Scientist: The target is ER membrane protein complex subunit 6 from Helotiales: MGFFAALLSLISTGQIAFTGYNLYLSSIAIPKLLTYESKAIKAAKYSNIAEEQLFKTRTTQAASVGALILTLSTATPFLLLNYTCSTIFALSTVNFAVLLITREYVGDFWKGKPKLPIPGTGDFNDAIGLTNEVWENELFLAVSWVLYGVLGLLV

The starting minibinder is: SDDDDAALEEAFAAIFGVSPDSPEYAAKVDILAGAVAYVVKEFYDEGSLRTLKFALALLKYAMAQSPKLKKKLEEKLPDITPEEIERRIAEAEN

Co-folded model of the target and the binder:
Amino acid sequence: MGFFAALLSLISTGQIAFTGYNLYLSSIAIPKLLTYESKAIKAAKYSNIAEEQLFKTRTTQAASVGALILTLSTATPFLLLNYTCSTIFALSTVNFAVLLITREYVGDFWKGKPKLPIPGTGDFNDAIGLTNEVWENELFLAVSWVLYGVLGLLV
Amino acid sequence: SDDDDAALEEAFAAIFGVSPDSPEYAAKVDILAGAVAYVVKEFYDEGSLRTLKFALALLKYAMAQSPKLKKKLEEKLPDITPEEIERRIAEAEN
């Protein structure tokens, strides 16, 4: 196994493990948000602002999980199988772009979202923290795809 | 010294399987410098303690691998030096 093949395998292994960790974080955050979904649905009937909040809560979580699944679905075959440099670069670029687009959408909604000091909002506040952690970690995953794609061109 | 630099370039070029005097090596170094510079800038602009530490480690490591790579990185990141990143880390810790 050549130096670059070993390095790519190390990156793929790290991508799989880190993505699994972030999917675990999302698996905790999403149920906590679902605790409040019935209240949000009721509020959405009477407020366009509440309706928009519910839509963005659902779609930001879906986009984040989708980007993580795409990374997992790409990195696993990359670790286990051999691909051409063109395929590696193309799929690395796609994953990078998806992660950046996702990060912008998630960040626009969740970054700076205030935690509520009201009793009974602990699950919502926990979900904010978990979502922001996944959001930060997605930058590291995006960067990893830049490195993976570039190293694939250098072999 | 010039001899140490030449040895370092030869060792780094050997990783790519090319001569350090080849145009292939120069092209690969330029591509790598672009990727490293991009990553360092993204981590620096994010500006958290964690991302600043990764930016510093990556930039220092890359600069140590090849005098040509170091020169290219200095050209691509004129305002983001290891010293500047260290300054930002110190600010974030205070």

Every structure and outcome here comes from a prediction model, with no binding measured.

What does K28I do in the binder's helix 2?

Colleague: It underperforms the start in silico and is dropped. Neither design is placed reliably on the target, so contacts cannot explain why.

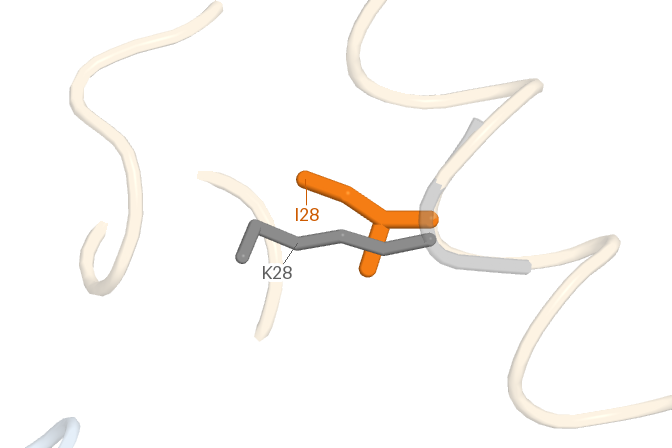
K28I, with the old binder overlaid on the new pose and no target residue near enough to draw; close-ups show old side chains gray, new ones orange and target residues blue. Throughout, dashed lines are the polar contacts of just the one model drawn; the discussion ignores those that don't recur across predictions.

Scientist: And R50L, in helix 3?

Colleague: By the model, this mutant is less likely to bind, so the start stands. Leucine removes a positive charge, but both poses are too uncertain to interpret.

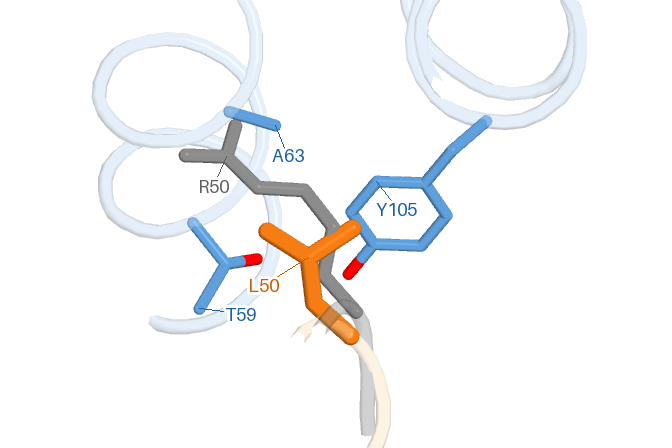
R50L, with the old binder overlaid on the new pose, near target Thr59, Ala63 and Tyr105.

Scientist: What about E42I, in helix 2?

Colleague: It far outperforms the start in silico and becomes the best design so far. A credible pose emerges, with binder Ile42 against target Phe96 and Leu139. That greasy patch probably suits isoleucine better than glutamate, whose charge is costly to bury.

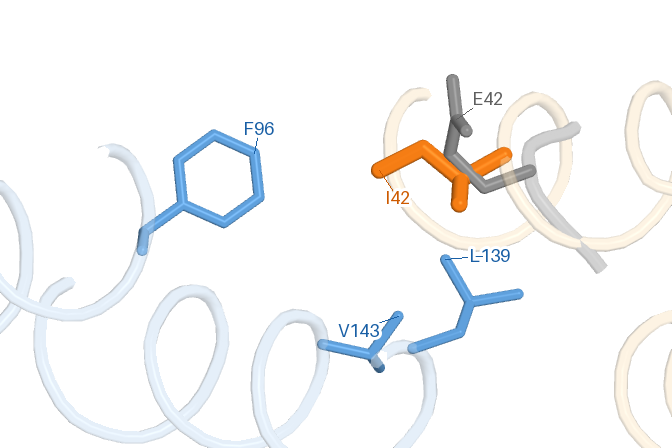
E42I with target Phe96, Leu139 and Val143.

Scientist: Suppose F43L is added next door.

Colleague: The model makes that mutant much more likely to bind, and both edits carry forward. Binder Phe43 touches target Leu139, Phe140 and Val143, whereas Leu43 touches only Val143. The smaller side chain stays hydrophobic and may let the helices settle together more comfortably.

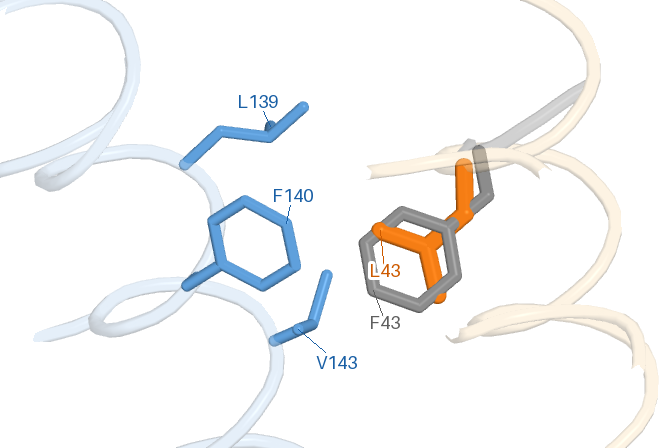
F43L with target Leu139, Phe140 and Val143.

Scientist: How does Y61F fare in helix 3?

Colleague: It is about level with E42I/F43L in silico and is not kept. Neither ring makes lasting contact with the target, so the hydroxyl seems to matter little.

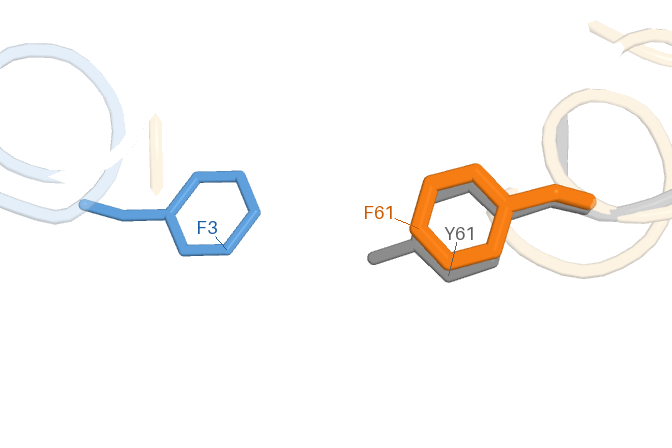
Y61F with target Phe3.

Scientist: What happens with L32V, in helix 2?

Colleague: It underperforms badly in silico and is discarded. Binder Leu32 rests against target Leu154, which the shorter valine only grazes, and binder Lys28 also loses its packing there. Side-chain reach appears to matter in this design.

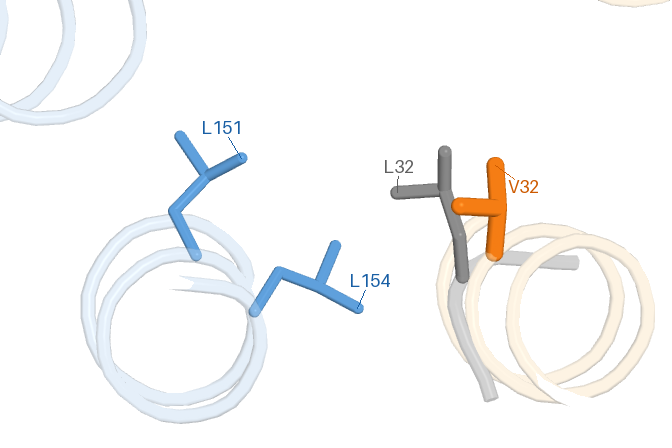
L32V with target Leu151 and Leu154.

Scientist: And reversing a charge with R50E?

Colleague: Binding becomes far less likely, by the model, so arginine stays. Binder Arg50 forms a salt bridge with target Glu136, hydrogen-bonds to Asn137 and lies against Phe140. With glutamate there is no dependable pose, plausibly because it repels Glu136.

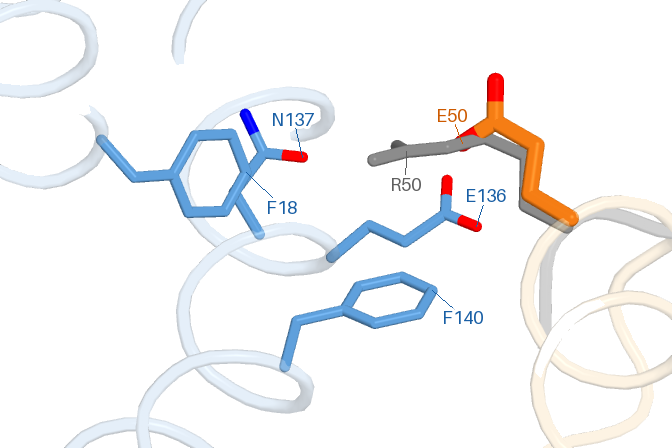
R50E, overlaid on the earlier pose, with target Phe18, Glu136, Asn137 and Phe140.

Scientist: What does L32S give?

Colleague: A mutant that falls far below the best design so far in silico and is set aside. Serine scarcely reaches target Leu154, and binder Ile42 loses contact with target Val143. Polar serine and nonpolar valine both fare poorly, which suggests that lost length is the shared problem.

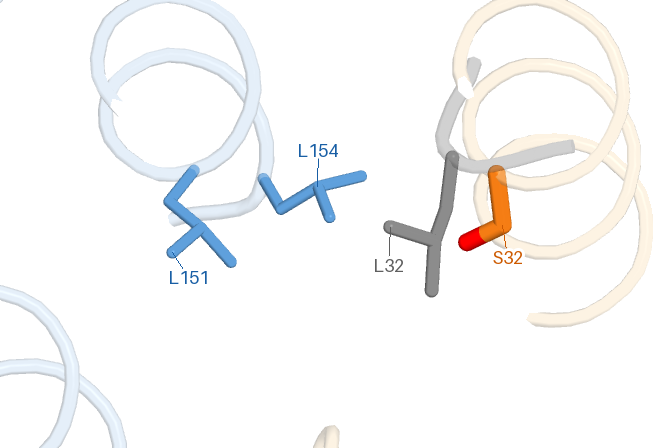
L32S with target Leu151 and Leu154.

Scientist: How about A35M, in helix 2?

Colleague: It is much less likely to bind, by the model, and is dropped. Binder Ala35 sits against target Val150, and with methionine the placement becomes uncertain. There may be room for little more than a methyl group.

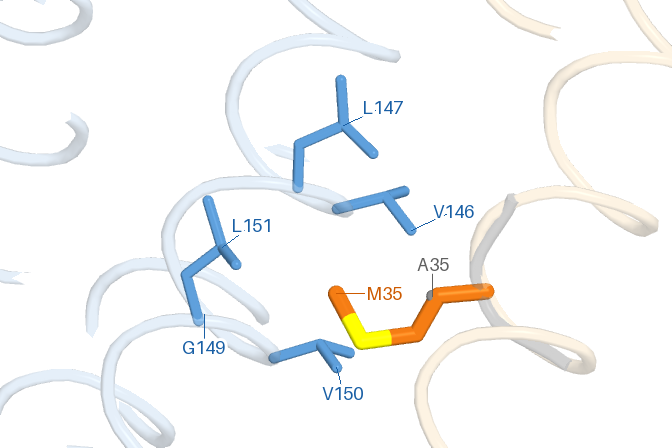
A35M, overlaid on the earlier pose, with target Val146, Leu147, Gly149, Val150 and Leu151.

Scientist: And an aromatic ring there, A35F?

Colleague: That underperforms heavily in silico too, so alanine remains. The close fit against target Val150 again gives way to an unreliable pose. Both replacements are hydrophobic, which points to bulk holding the helices apart.

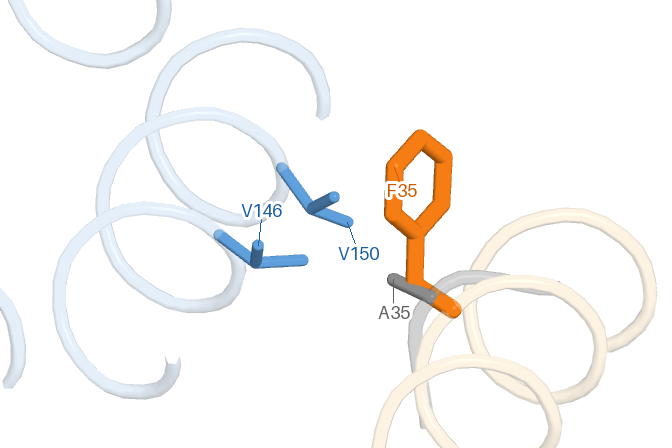
A35F with target Val146 and Val150.

Scientist: What does I15G do in helix 1?

Colleague: It outperforms in silico, making I15G/E42I/F43L the best design so far. Binder Ile15 leans on target Phe3 and Phe4, while glycine merely brushes Phe4. Binder Phe12 now meets target Phe4, and binder Leu58 meets target Leu147. In exchange, binder Leu32 leaves target Leu154, and binder Ile42 leaves target Phe96. Removing the side chain perhaps lets the binder shift into a better overall fit.

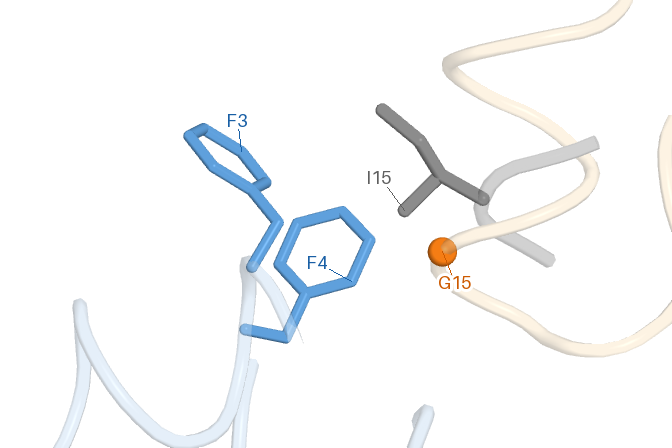
I15G with target Phe3 and Phe4.

Scientist: And E74R, in helix 4?

Colleague: The predicted chance of binding hardly moves, and the edit is left out. Neither residue engages the target consistently, which probably explains why either charge is tolerated.

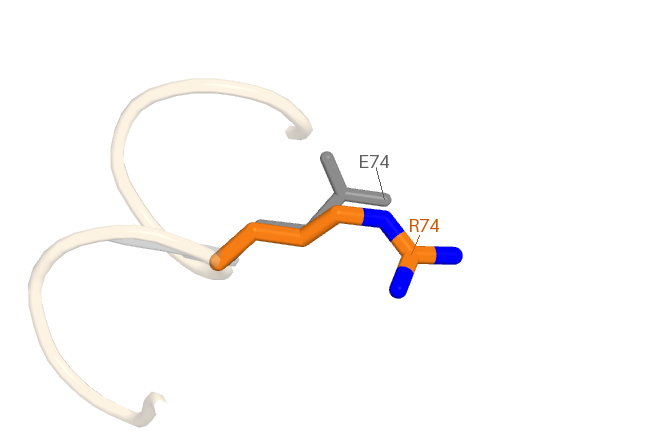
E74R, with no target residue near enough to draw.

Scientist: What comes of E46W, in helix 2?

Colleague: Roughly a tie in silico, so glutamate stays. Binder Glu46 forms a salt bridge with target Arg103 and touches Leu139. Tryptophan gives up the bridge, lies against target Trp135, Glu136 and Leu139, and hydrogen-bonds to Glu136. The new contacts may simply offset the lost charge pair.

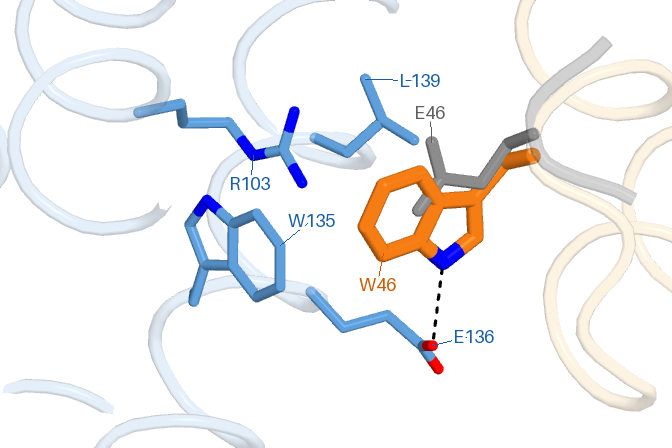
E46W with target Arg103, Trp135, Glu136 and Leu139.

Scientist: How does L43R compare?

Colleague: By the model it is far less likely to bind, and leucine is retained. Binder Leu43 nestles against target Val143, whereas the arginine mutant has no trustworthy pose. A long, charged side chain is presumably hard to accommodate on this nonpolar surface.

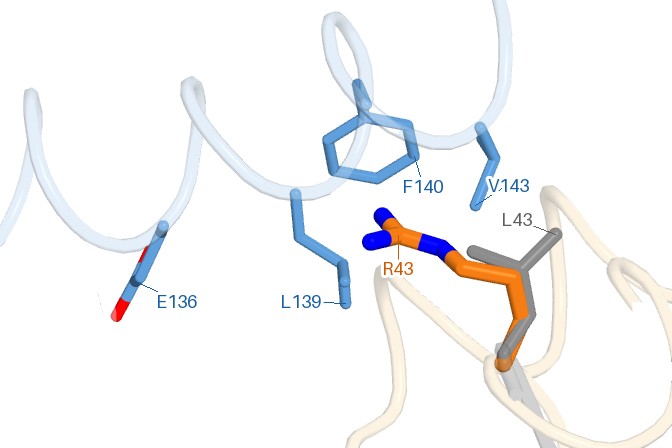
L43R, overlaid on the earlier pose, with target Glu136, Leu139, Phe140 and Val143.

Scientist: What about F16L, in helix 1?

Colleague: It performs much the same in silico and is not adopted. Binder Phe16 spans target Phe4 and Leu154. Leucine reaches only Phe4, but binder Leu32 regains target Leu154, which may compensate.

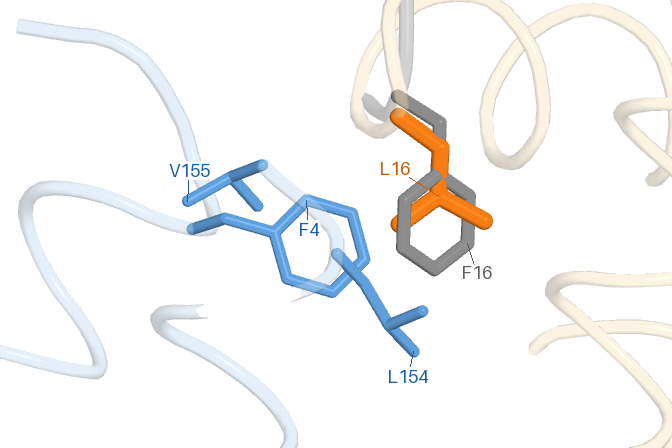
F16L with target Phe4, Leu154 and Val155.

Scientist: And R50K?

Colleague: The model finds it about equally likely to bind, so arginine remains. Lysine keeps the contact with target Phe140 but lacks the salt bridge to Glu136 and the hydrogen bond to Asn137. Given the leucine and glutamate mutants, a long, positive side chain seems more important than those particular bonds.

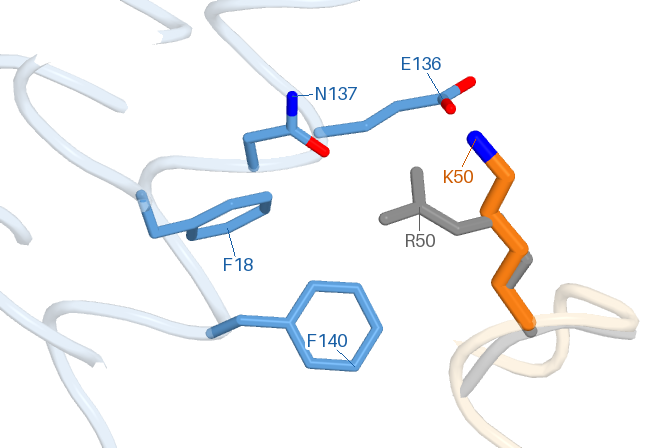
R50K with target Phe18, Glu136, Asn137 and Phe140.

Scientist: What does K28L do?

Colleague: It underperforms by a wide margin in silico and is dropped. Binder Lys28 lies along target Leu154 and hydrogen-bonds to its backbone, while the leucine mutant cannot be placed with confidence. Lysine's amino group may anchor this end of the interface. That would fit K28I as well, although that comparison offers no reliable structure.

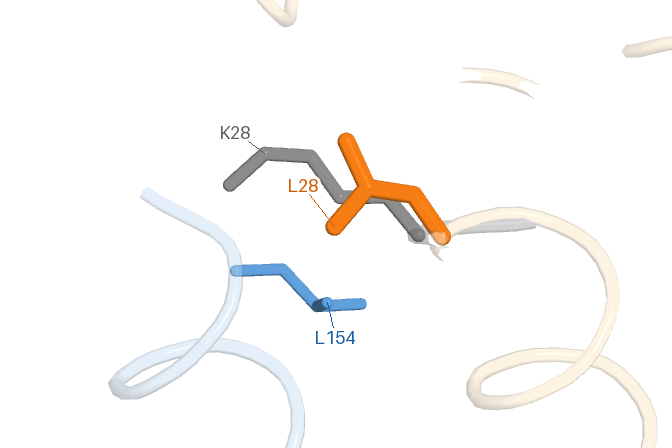
K28L with target Leu154.

Scientist: Which design is best overall?

Colleague: I15G/E42I/F43L, which the model places confidently and makes far more likely to bind than the start: SDDDDAALEEAFAAGFGVSPDSPEYAAKVDILAGAVAYVVKILYDEGSLRTLKFALALLKYAMAQSPKLKKKLEEKLPDITPEEIERRIAEAEN

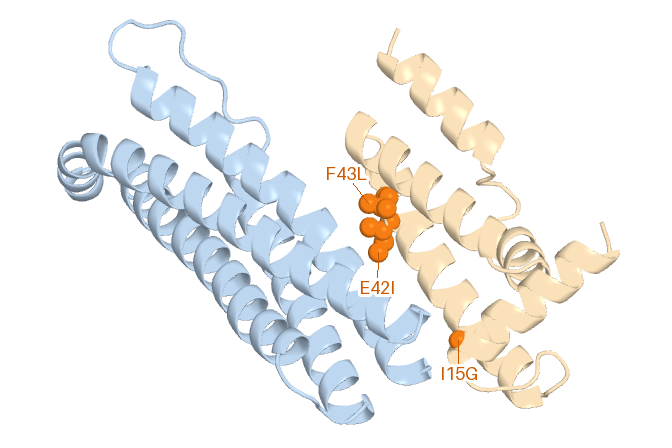
The whole final complex, with the target pale blue, the binder pale orange and the side chains that differ from the start as orange spheres.

Scientist: So what does this target want from a binder?

Colleague: The predictions favor a closely fitted hydrophobic face along the target helix that carries Leu139 through Leu154. On binder helix 2, that means medium aliphatic side chains at 42 and 43 against target Val143, and a small alanine at 35 opposite target Val150. Binder Ile31, Tyr38, Val39, Thr51, Phe54 and Leu58 complete the face, though no mutant tests them. Binder Phe12 and Phe16 cover target Phe4, with leucine tolerated at 16 and glycine preferred to isoleucine at 15.

At the edges, the model favors lysine at binder position 28 for the backbone of target Leu154, and arginine or lysine at 50 near target Glu136 and Phe140. Position 46 accepts glutamate or tryptophan. In the binder, the predictions argue against charge at 42 or 43, phenylalanine at 43, bulk at 35, shortening Leu32, aliphatic replacements for Lys28, and removing or reversing the positive charge at 50.